# Mutations at the interface between an antibody Fv and a PemK-like protein

The target was a PemK-like protein from Hydrogenophilia. The site addressed by the antibody Fv combined a helical surface near the C-terminus with neighbouring strands and loops.

Target sequence: MKEGDVVLAPFRFMDRVEKKLRPCIVIEADAVSVKVVFITSRKVDRAFETEVVLSDAEARLIGLDRASRVDFAKRDRIPRCEVKKVIGNISALPKSRLAGMFRAAKAAGLYDD

Starting Fv: VH: EVQLVESGGGLIQPGGSLRLSCAASGLSISNRYMSWVRQAPGKGLEWVSVIVMFLLTVYADSVKGRFTISRDNSKNTLYLQMNSLRAEDTAVYYCARLRKTFDSWGQGTLVTVSS VL: DIQMTQSPSSLSASVGDRVTITCQASQDISRELNWYQQKPGKAPKLLIYDRSNLQTGVPSRFSGSGSGTDFTFTISSLQPEDIATYYCQQTYSVPLTFGQGTRLEIK

The predicted pose of the binder on its target:
């Protein structure tokens, strides 16, 4: 697992519904854990400046099955052992799209440390 | 404190190659916005390259295809591989970190490209 | 690419003068503009970030304003140690371009 990987991981909210593997982008990885940003396929018609919407075609390039919204403000650190599967990597996206992700990540304070 | 120390500059003939290094201390360069900025003698600042998260790399048009930015997290070091050097690449090369802004700069290393 | 145009290219002023430097972006960059001071033989030093925020340790005589495409950097009362070249830089979009610089001298 490395930076830019798109992964499926269980969501650890109070919601115990077993259906809850969620797509995430790995933004940092160390020996025991990964830091991720969450992806949703809901409400993809609008985005905050901290978010990027991927079209159906763009989403499929990185292992998703439909138009999706990447939320750089919604981040968590999860154990490496809880990641179920690597499904893609964001390097498959066009360079202009990756630049859009830079804007959203900056707006979300990812570079603020 | 954060320190950035550039090295690897020198005199080289046109068409030659150099690799610049920027050793970082007081911070990890992992998942950091790291950049190279250059300044030709008597001229202004020119942004050269940046590496951000996701290993996204971006280059100024003047160096695209000739220069490669990279990092080695185990050595906490940023690199600039410069190939097919030209006289117009003669400059002091700075590495810089972005936290919100370019708030940390190295001292610079001089690259002179001359026959 | 977003082009940054500084004005003037050089200027001379007396100690105590109010000094104004402008920077124009080729497209809307919101408030995402920085100002740097560079003295001969030294690396640039950040003075102002995100249009108007003073970096720690920077004297209050330095200020920045503007938005969108037009930005202004001001020294309210010029001091001898302010002899330098000043640069604006946009941080809105890669590549993170600089203005061409303004050389400030004391009369």
């Amino acid at each position: 697992m490395k930076e830019g990987d798109v992964v499926l991981a269980p969501f650890r909210f109070m919601d115990r519904v077993e259906k809850k593997l969620r797509p995430c982008i790995v933004i940092e990885a160390d020996a025991v854990s990964v830091k991720v940003v969450f992806i949703t396929s809901r409400k993809v018609d609008r985005a905050f400046e901290t978010e990027v919407v991927l079209s159906d075609a763009e989403a499929r390039l990185i292992g998703l099955d439909r138009a999706s919204r990447v939320d750089f403000a919604k981040r968590d650190r999860i154990p490496r052992c809880e990641v179920k599967k690597v499904i893609g990597n964001i390097s498959a996206l066009p360079k202009s799209r990756l630049a859009g992700m830079f804007r959203a990540a900056k707006a979300a304070g990812l570079y603020d440390d | 404190e954060v320190q950035l120390v550039e090295s690897g500059g020198g005199l080289i003939q046109p068409g030659g190659s150099l690799r610049l290094s920027c050793a970082a201390s007081g911070l990890s360069i992992s998942n950091r916005y790291m950049s190279w900025v250059r300044q030709a003698p008597g001229k202004g600042l020119e942004w050269v390259s940046v590496i951000v998260m996701f290993l996204l790399t971006v280059y100024a048009d003047s160096v695209k295809g000739r220069f490669t930015i990279s990092r080695d997290n185990s050595k906490n070091t940023l690199y600039l591989q410069m190939n097919s050097l030209r006289a117009e690449d003669t400059a002091v090369y700075y590495c810089a970190r972005l936290r919100k802004t370019f708030d940390s700069w190295g001292q610079g290393t001089l690259v002179t490209v001359s026959s | 690419d977003i082009q940054m145009t500084q004005s003037p290219s050089s200027l001379s002023a007396s100690v105590g003068d109010r000094v104004t430097i402008t920077c124009q972006a080729s497209q809307d960059i919101s408030r995402e503009l920085n100002w740097y001071q560079q003295k001969p033989g030294k690396a640039p030093k950040l003075l102002i970030y995100d249009r108007s925020n003073l970096q720690t340790g920077v004297p209050s005589r330095f200020s920045g304003s503007g938005s969108g495409t037009d930005f202004t950097f001001t020294i309210s009362s010029l001091q001898p140690e302010d002899i330098a070249t000043y640069y604006c830089q946009q941080t809105y979009s890669v590549p993170l371009t600089f203005g061409q610089g303004t050389r400030l001298e004391i009369k």

All structures and binding effects described here were computed, and none was measured. Numbering ran sequentially along each chain rather than following an antibody scheme. Binder residues are marked VH or VL, and unmarked residues belong to the target. Each step was compared with the parent sequence, meaning the best design up to that point.

## CDR-H1 and CDR-H2 along the target's strands

Step 1 combined VH asparagine 31 to glycine, tyrosine 33 to leucine, phenylalanine 54 to leucine and lysine 100 to isoleucine. VH Asn31 had rested on Glu28, and VH Tyr33 on Phe102 and Tyr111. VH Phe54 had occupied a pocket formed by Gly4, Ile25, Ile27, Phe72 and Ile90, with a backbone hydrogen bond to Glu3, while VH Lys100 had grazed Lys106, Tyr111 and Asp112.

The prediction was essentially unchanged binding, and the parent sequence stayed. VH Leu33 kept both aromatic partners, but VH Leu54 retained only Ile27, Phe72 and Ile90. VH Gly31 and VH Ile100 made marginal contact, and VH Val52 gained Tyr111. Gains and losses may have cancelled, but they could not be separated.

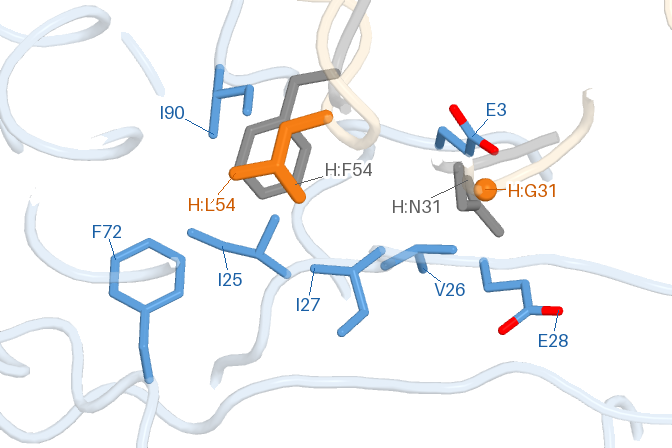
VH phenylalanine 54 to leucine and asparagine 31 to glycine near Ile27, Glu28, Phe72 and Ile90, with old side chains gray, new ones orange and target residues blue. Each close-up shows one of several predicted models, with close polar atoms joined by dashes; the discussion ignores those that don't recur across predictions.

Step 2 changed VH asparagine 31, which lay against Glu28, to serine. The variant was predicted to be about as potent a binder as the parent sequence and was not kept. VH Ser31 still met Glu28, suggesting that either small polar residue served, although VH Arg32 lost its packing against Asp113.

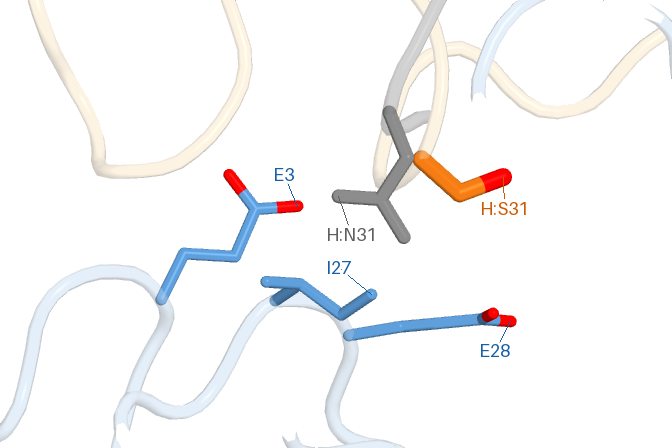
VH asparagine 31 to serine, with Glu3, Ile27 and Glu28.

Step 3 changed VH phenylalanine 54, the occupant of the hydrophobic pocket, to tyrosine. The modelled grip was about as tight as before, so the parent sequence stood. VH Tyr54 kept the backbone bond to Glu3 but lay against Lys2 and Glu3 instead of the pocket, and VH Met53 lost Leu110. The hydroxyl may have disfavored burial, though the contacts did not explain why leaving the pocket cost so little.

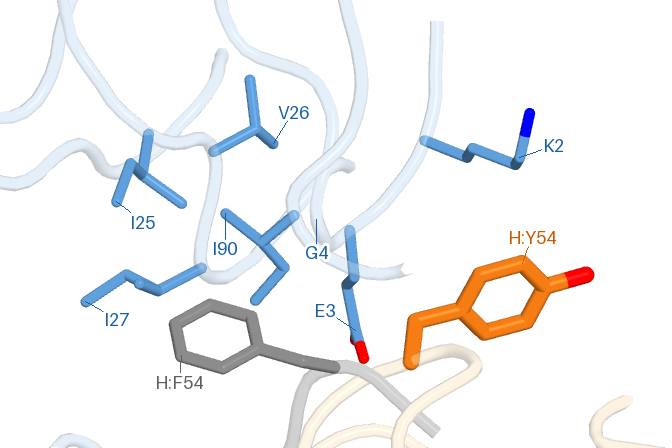
VH phenylalanine 54 to tyrosine, with Lys2, Glu3, Ile25, Ile27 and Ile90.

Step 4 changed VH methionine 53, which had reached Ile27, Ala105, Leu110 and Tyr111, to valine. The computed outcome was positive for binding, and the variant became the parent sequence. VH Val53 touched only Ile27 and Leu110. Elsewhere, VH Arg32 lost its packing on Asp113, and VH Lys64 no longer sat near the like-charged Lys95. A compact side chain may have let the loop seat better, since the neighbouring VH Phe54 subsequently also reached Val26, Val37 and Met101.

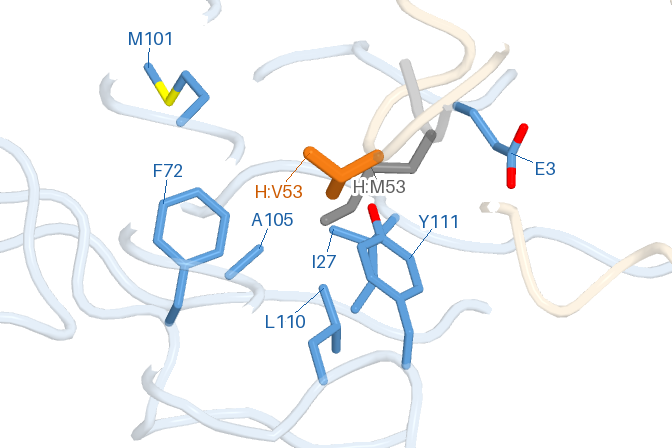
VH methionine 53 to valine, with Ile27, Ala105, Leu110 and Tyr111.

## CDR-L3 and the length of CDR-H2

Step 5 examined VL serine 93, which only brushed Phe102, with a mutation to glutamine. No real effect on binding was predicted, and the mutation was set aside. VL Gln93 likewise only brushed Phe102, so its extra length apparently found no partner.

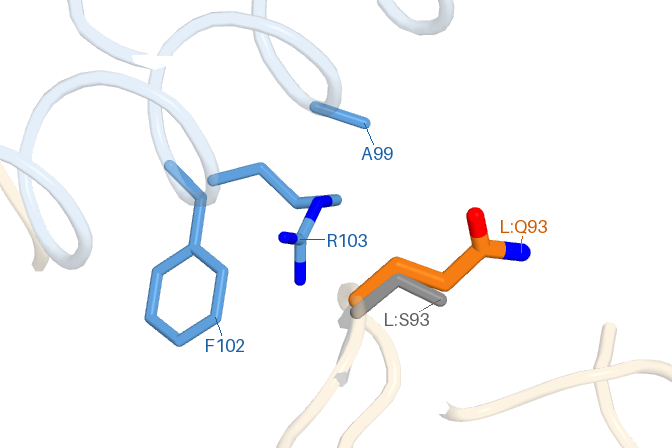
VL serine 93 to glutamine, with Ala99, Phe102 and Arg103.

Step 6 changed VH valine 53, in contact with Ile27 and Leu110, to proline. This was predicted to make the binder far less potent, and valine remained. The complex could not be modelled with confidence. Proline restricts the backbone and lacks an amide hydrogen, so it may have distorted the loop that presented VH Phe54.

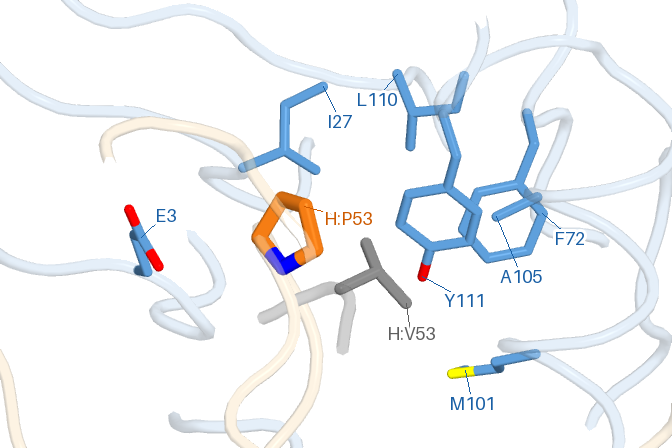
VH valine 53 to proline, with Ile27, Ala105 and Leu110.

Step 7 changed VH valine 58, which had no consistent target contact, to lysine. The expected grip was far looser, and the mutation was dropped. No reliable binding geometry emerged, so contacts offered no explanation. A positive charge may have been unwelcome near Leu98 and the basic Lys95.

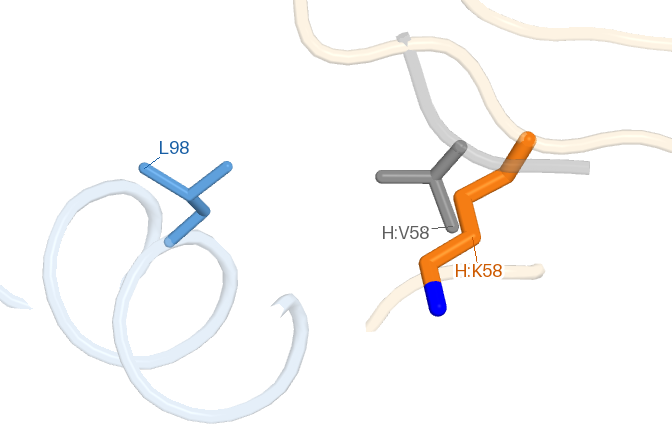
VH valine 58 to lysine, with Leu98.

## The VH loops and the target's C-terminal tail

Step 8 combined VH tyrosine 33 to aspartate, phenylalanine 54 to tyrosine, leucine 55 to isoleucine and arginine 99 to lysine. The original residues had respectively packed on Tyr111, filled the pocket, rested on Glu3 and hydrogen-bonded to the Asp112 backbone. The computed outcome was strongly negative for binding, and none was retained. The placement of the Fv became uncertain. An acid facing a largely hydrophobic surface was one plausible cause, but no single mutation could be blamed.

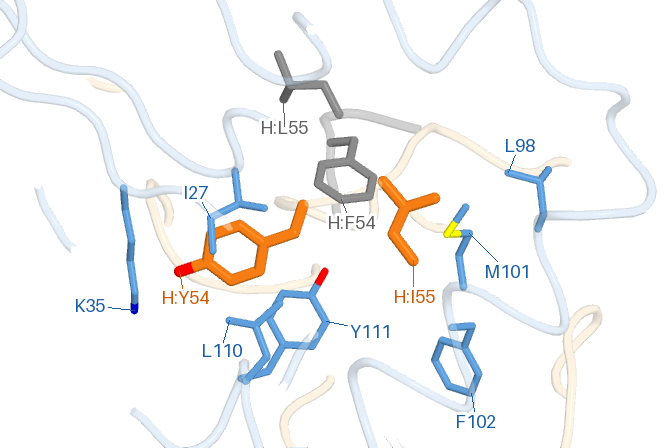
VH phenylalanine 54 to tyrosine and leucine 55 to isoleucine, overlaid on the parent pose, with Ile27, Leu98, Met101 and Phe102.

Step 9 examined VH arginine 99, hydrogen-bonded to the Asp112 backbone, with a mutation to tyrosine. The prediction was reduced binding, so arginine stayed. The Fv shifted, VH Tyr99 packed on Tyr111 and hydrogen-bonded to Asp112, and VH Lys100 formed a salt bridge with Asp112. These additions apparently did not make up for removing a flexible cation beside the acidic tail.

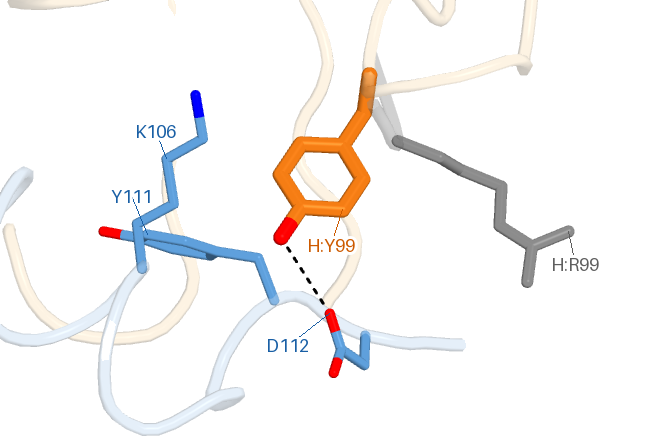
VH arginine 99 to tyrosine, with the parent binder overlaid on the variant's pose, beside Lys106, Tyr111 and Asp112.

Step 10 revisited VH asparagine 31 to serine, with the asparagine now lacking a steady target contact. Predicted potency was about equal, and the parent sequence was kept. VH Ser31 only grazed Glu28, consistent with a tolerant position at the rim.

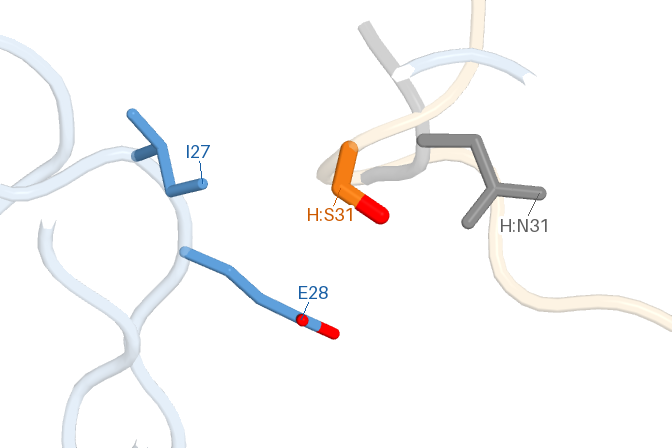
VH asparagine 31 to serine, with the parent binder overlaid on the variant's pose, beside Ile27 and Glu28.

## The helical face around Phe102

Step 11 changed VL serine 93, still at the fringe of Phe102, to glutamate. The variant was expected to grip more loosely and was discarded. VL Glu93 made the same marginal contact, which did not account for the loss. Because the similarly sized glutamine had been tolerated, the charge was the likelier cause.

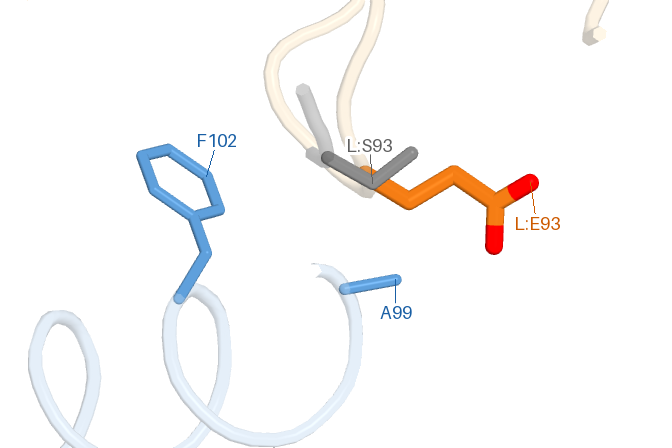
VL serine 93 to glutamate, with Ala99 and Phe102.

Step 12 combined VH tyrosine 33 to tryptophan, VH valine 52 to isoleucine, VL serine 93 to glutamine and VL valine 94 to proline. VH Tyr33 had packed on Tyr111, VH Val52 and VL Val94 had packed on Phe102, and VL Ser93 had skimmed that same ring. The computed outcome was strongly positive for binding, and the variant became the parent sequence.

VH Trp33 spanned Phe102, Ala105, Lys106, Leu110 and Tyr111. VH Ile52 and VL Pro94 stayed on Phe102, and VL Gln93 reached Ala99. VH Leu56 gained Met101, and VH Arg99 gained packing on Tyr111 and a salt bridge with Asp112, while VH Val53 lost Ile27. The broad indole ring and a snugger enclosure of Phe102 plausibly contributed, but the credit belonged to the set. Only the glutamine had been tested alone, with little predicted effect.

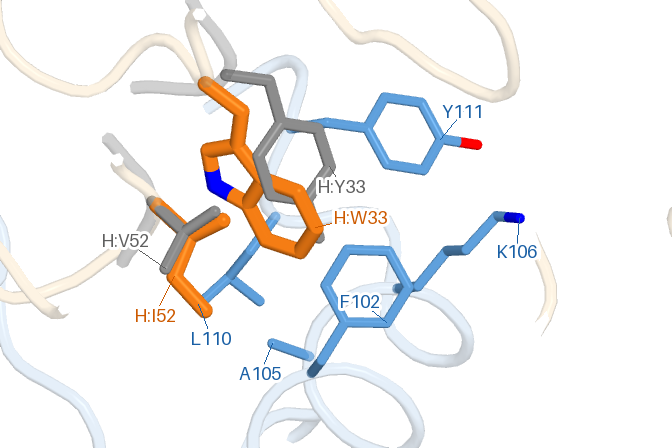
VH tyrosine 33 to tryptophan and valine 52 to isoleucine, with Phe102, Ala105, Lys106, Leu110 and Tyr111.

Step 13 examined VH threonine 57, in slight contact with Leu98, with a mutation to arginine. The prediction was sharply reduced binding, and threonine stayed. VH Arg57 found no steady partner. VH Val53 regained Ile27, but VH Phe54 lost Gly4, Ile25 and Val26. A bulky cation near Lys95 may have displaced the loop and partly withdrawn the ring from its pocket.

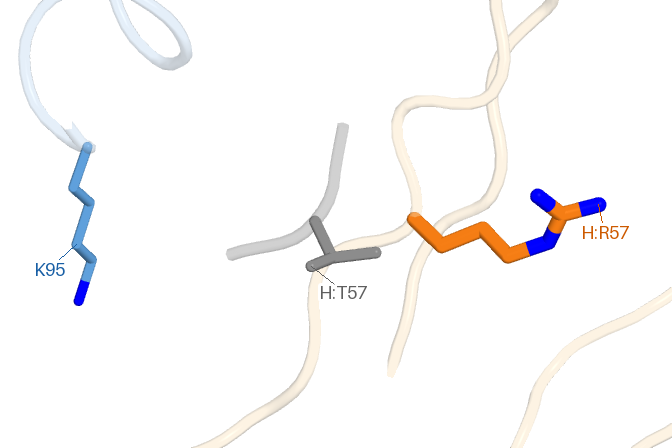
VH threonine 57 to arginine, with Lys95.

Step 14 repeated VH arginine 99 to tyrosine, now that the arginine packed on Tyr111 and formed a salt bridge with Asp112. The binder was predicted to be far less potent, and the mutation was rejected. VH Tyr99 kept Tyr111 but offered Asp112 only a hydrogen bond. The Fv shifted again, and VH Trp33 lost Ala105 and Lys106. VH Arg32 traded a hydrogen bond to the Asp113 backbone for a salt bridge, VH Ile52 gained Tyr111, and VH Phe54 gained Ala105. The penalty probably exceeded that of step 9 because there was now an ion pair and tryptophan packing to lose.

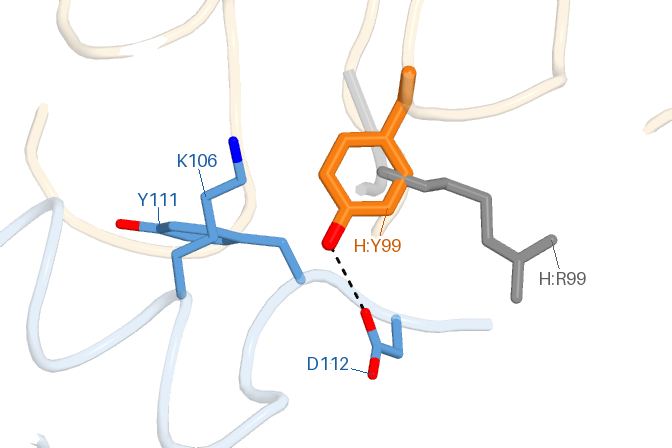
VH arginine 99 to tyrosine, with Lys106, Tyr111 and Asp112.

Step 15 changed VL proline 94, which sat against Phe102, to lysine. The expected grip was far looser, so proline was retained. No dependable complex was obtained. Valine and proline had both given Phe102 a compact nonpolar surface, whereas lysine probably brought charge onto that patch, close to Arg103.

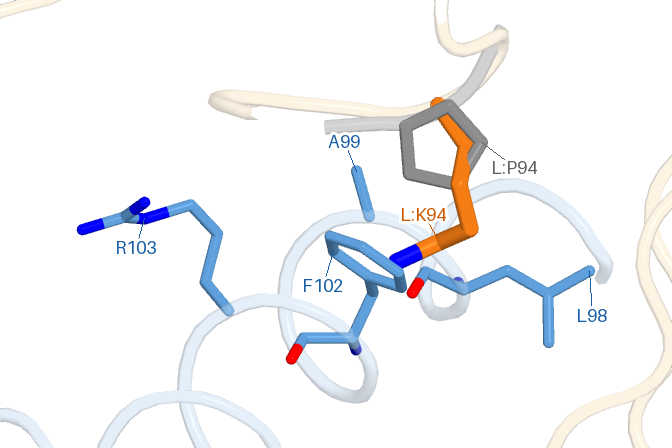
VL proline 94 to lysine, overlaid on the parent pose, with Leu98, Ala99, Phe102 and Arg103.

## The hydrophobic pocket and its rim

Step 16 combined VH phenylalanine 54 to tyrosine, VH leucine 98 to isoleucine, VL tyrosine 92 to histidine and VL proline 94 to asparagine. VH Phe54 had filled the pocket and bonded to Glu3 through the backbone. VH Leu98 and VL Pro94 had flanked Phe102, and VL Tyr92 had packed on Arg103 with a backbone hydrogen bond. The computed outcome was strongly negative for binding, and the parent sequence stood. The pose was too uncertain for contacts to be assigned. Disturbing the pocket and the helical face together may have been too much, though individual effects were unresolved.

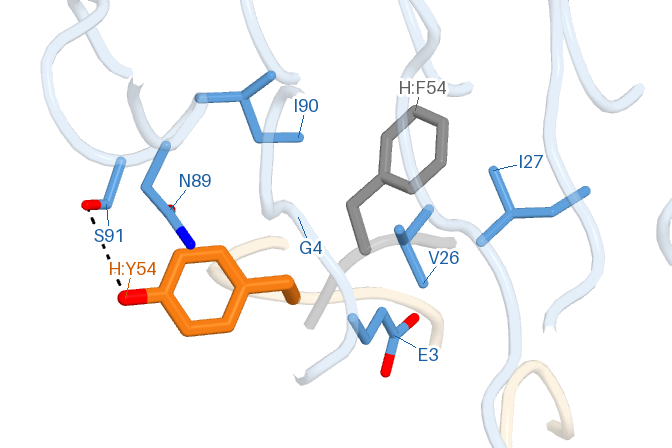
VH phenylalanine 54 to tyrosine, with Glu3, Gly4, Val26, Ile27 and Ile90.

Step 17 examined VH leucine 55, which rested on Glu3, with a mutation to asparagine. The prediction was enhanced binding, and the variant became the parent sequence. VH Asn55 kept the packing and added a hydrogen bond to Glu3, although VH Phe54 lost Met101 and VH Val58 lost a contact it had acquired with Leu98. An amide probably suited this acidic rim better than a hydrocarbon did.

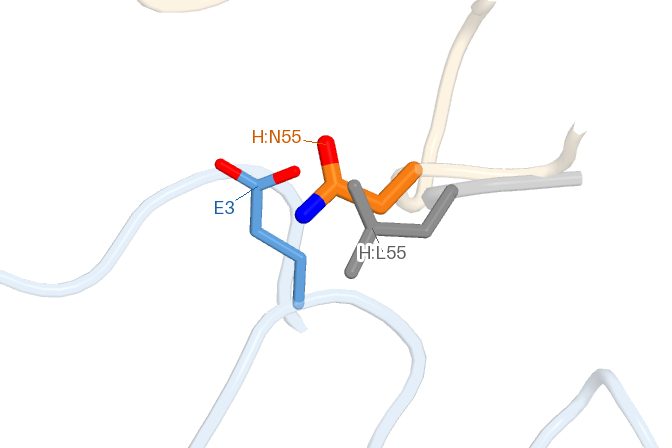
VH leucine 55 to asparagine, with Glu3.

Step 18 changed VH phenylalanine 54 to leucine on its own. The ring had contacted Gly4, Ile25, Val26, Ile27, Val37, Phe72 and Ile90. The binder was predicted to be far less potent, and phenylalanine stayed. VH Leu54 no longer reached Gly4, Val26 or Val37. VH Trp33 lost Leu110 and VH Arg99 lost both Tyr111 and its salt bridge with Asp112, while VL Gln93 gained Arg103. Leucine probably underfilled the pocket. Its apparent tolerance in step 1 may have reflected the accompanying mutations or the shallower seating of the original ring.

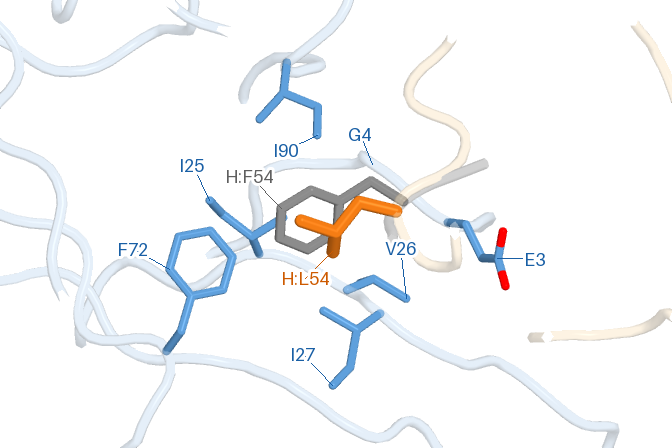
VH phenylalanine 54 to leucine, with Gly4, Ile25, Val26, Ile27, Phe72 and Ile90.

## The resulting design and the target's preferences

The best design was the one from step 17. It carried VH Trp33, Ile52, Val53 and Asn55 with VL Gln93 and Pro94. It was predicted to bind far better than the starting Fv, and its interface was modelled with confidence.

Final Fv: VH: EVQLVESGGGLIQPGGSLRLSCAASGLSISNRWMSWVRQAPGKGLEWVSVIIVFNLTVYADSVKGRFTISRDNSKNTLYLQMNSLRAEDTAVYYCARLRKTFDSWGQGTLVTVSS VL: DIQMTQSPSSLSASVGDRVTITCQASQDISRELNWYQQKPGKAPKLLIYDRSNLQTGVPSRFSGSGSGTDFTFTISSLQPEDIATYYCQQTYQPPLTFGQGTRLEIK

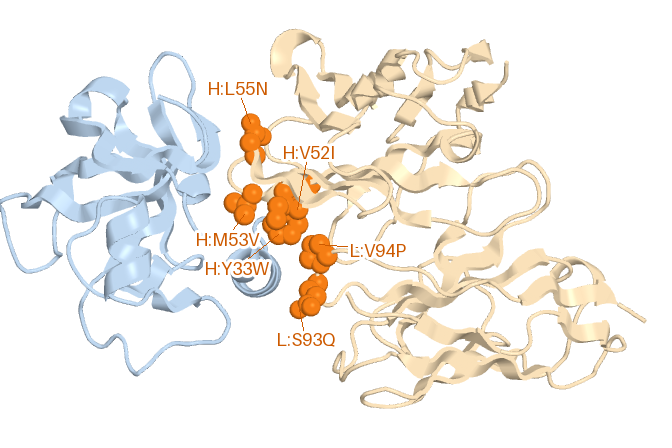
The whole final complex, with the target pale blue, the binder pale orange and side chains that differ from the start as orange spheres.

At the pocket lined by Ile25, Val26, Ile27, Val37, Phe72 and Ile90, the predictions favored phenylalanine at VH 54, flanked by a compact valine at VH 53 and an asparagine at VH 55 that hydrogen-bonded to Glu3. On the helical face they favored nonpolar side chains around Phe102. VH Trp33, VH Ile52 and VL Pro94, adopted together, filled that role alongside VH Leu98 and VL Leu96. The acidic tail was best served by arginine at VH 99, paired with Asp112. VL Glu32 formed a salt bridge with Lys106, although it was never varied, and VH 31 accepted either asparagine or serine.

The predictions argued against proline at VH 53, tyrosine at VH 99, and leucine at VH 54 once the pocket was well filled. They also disfavored positive charge at VH 57, VH 58 and VL 94, and negative charge at VL 93. Several of those positions hardly contacted the target, yet a charged side chain there still weakened predicted binding.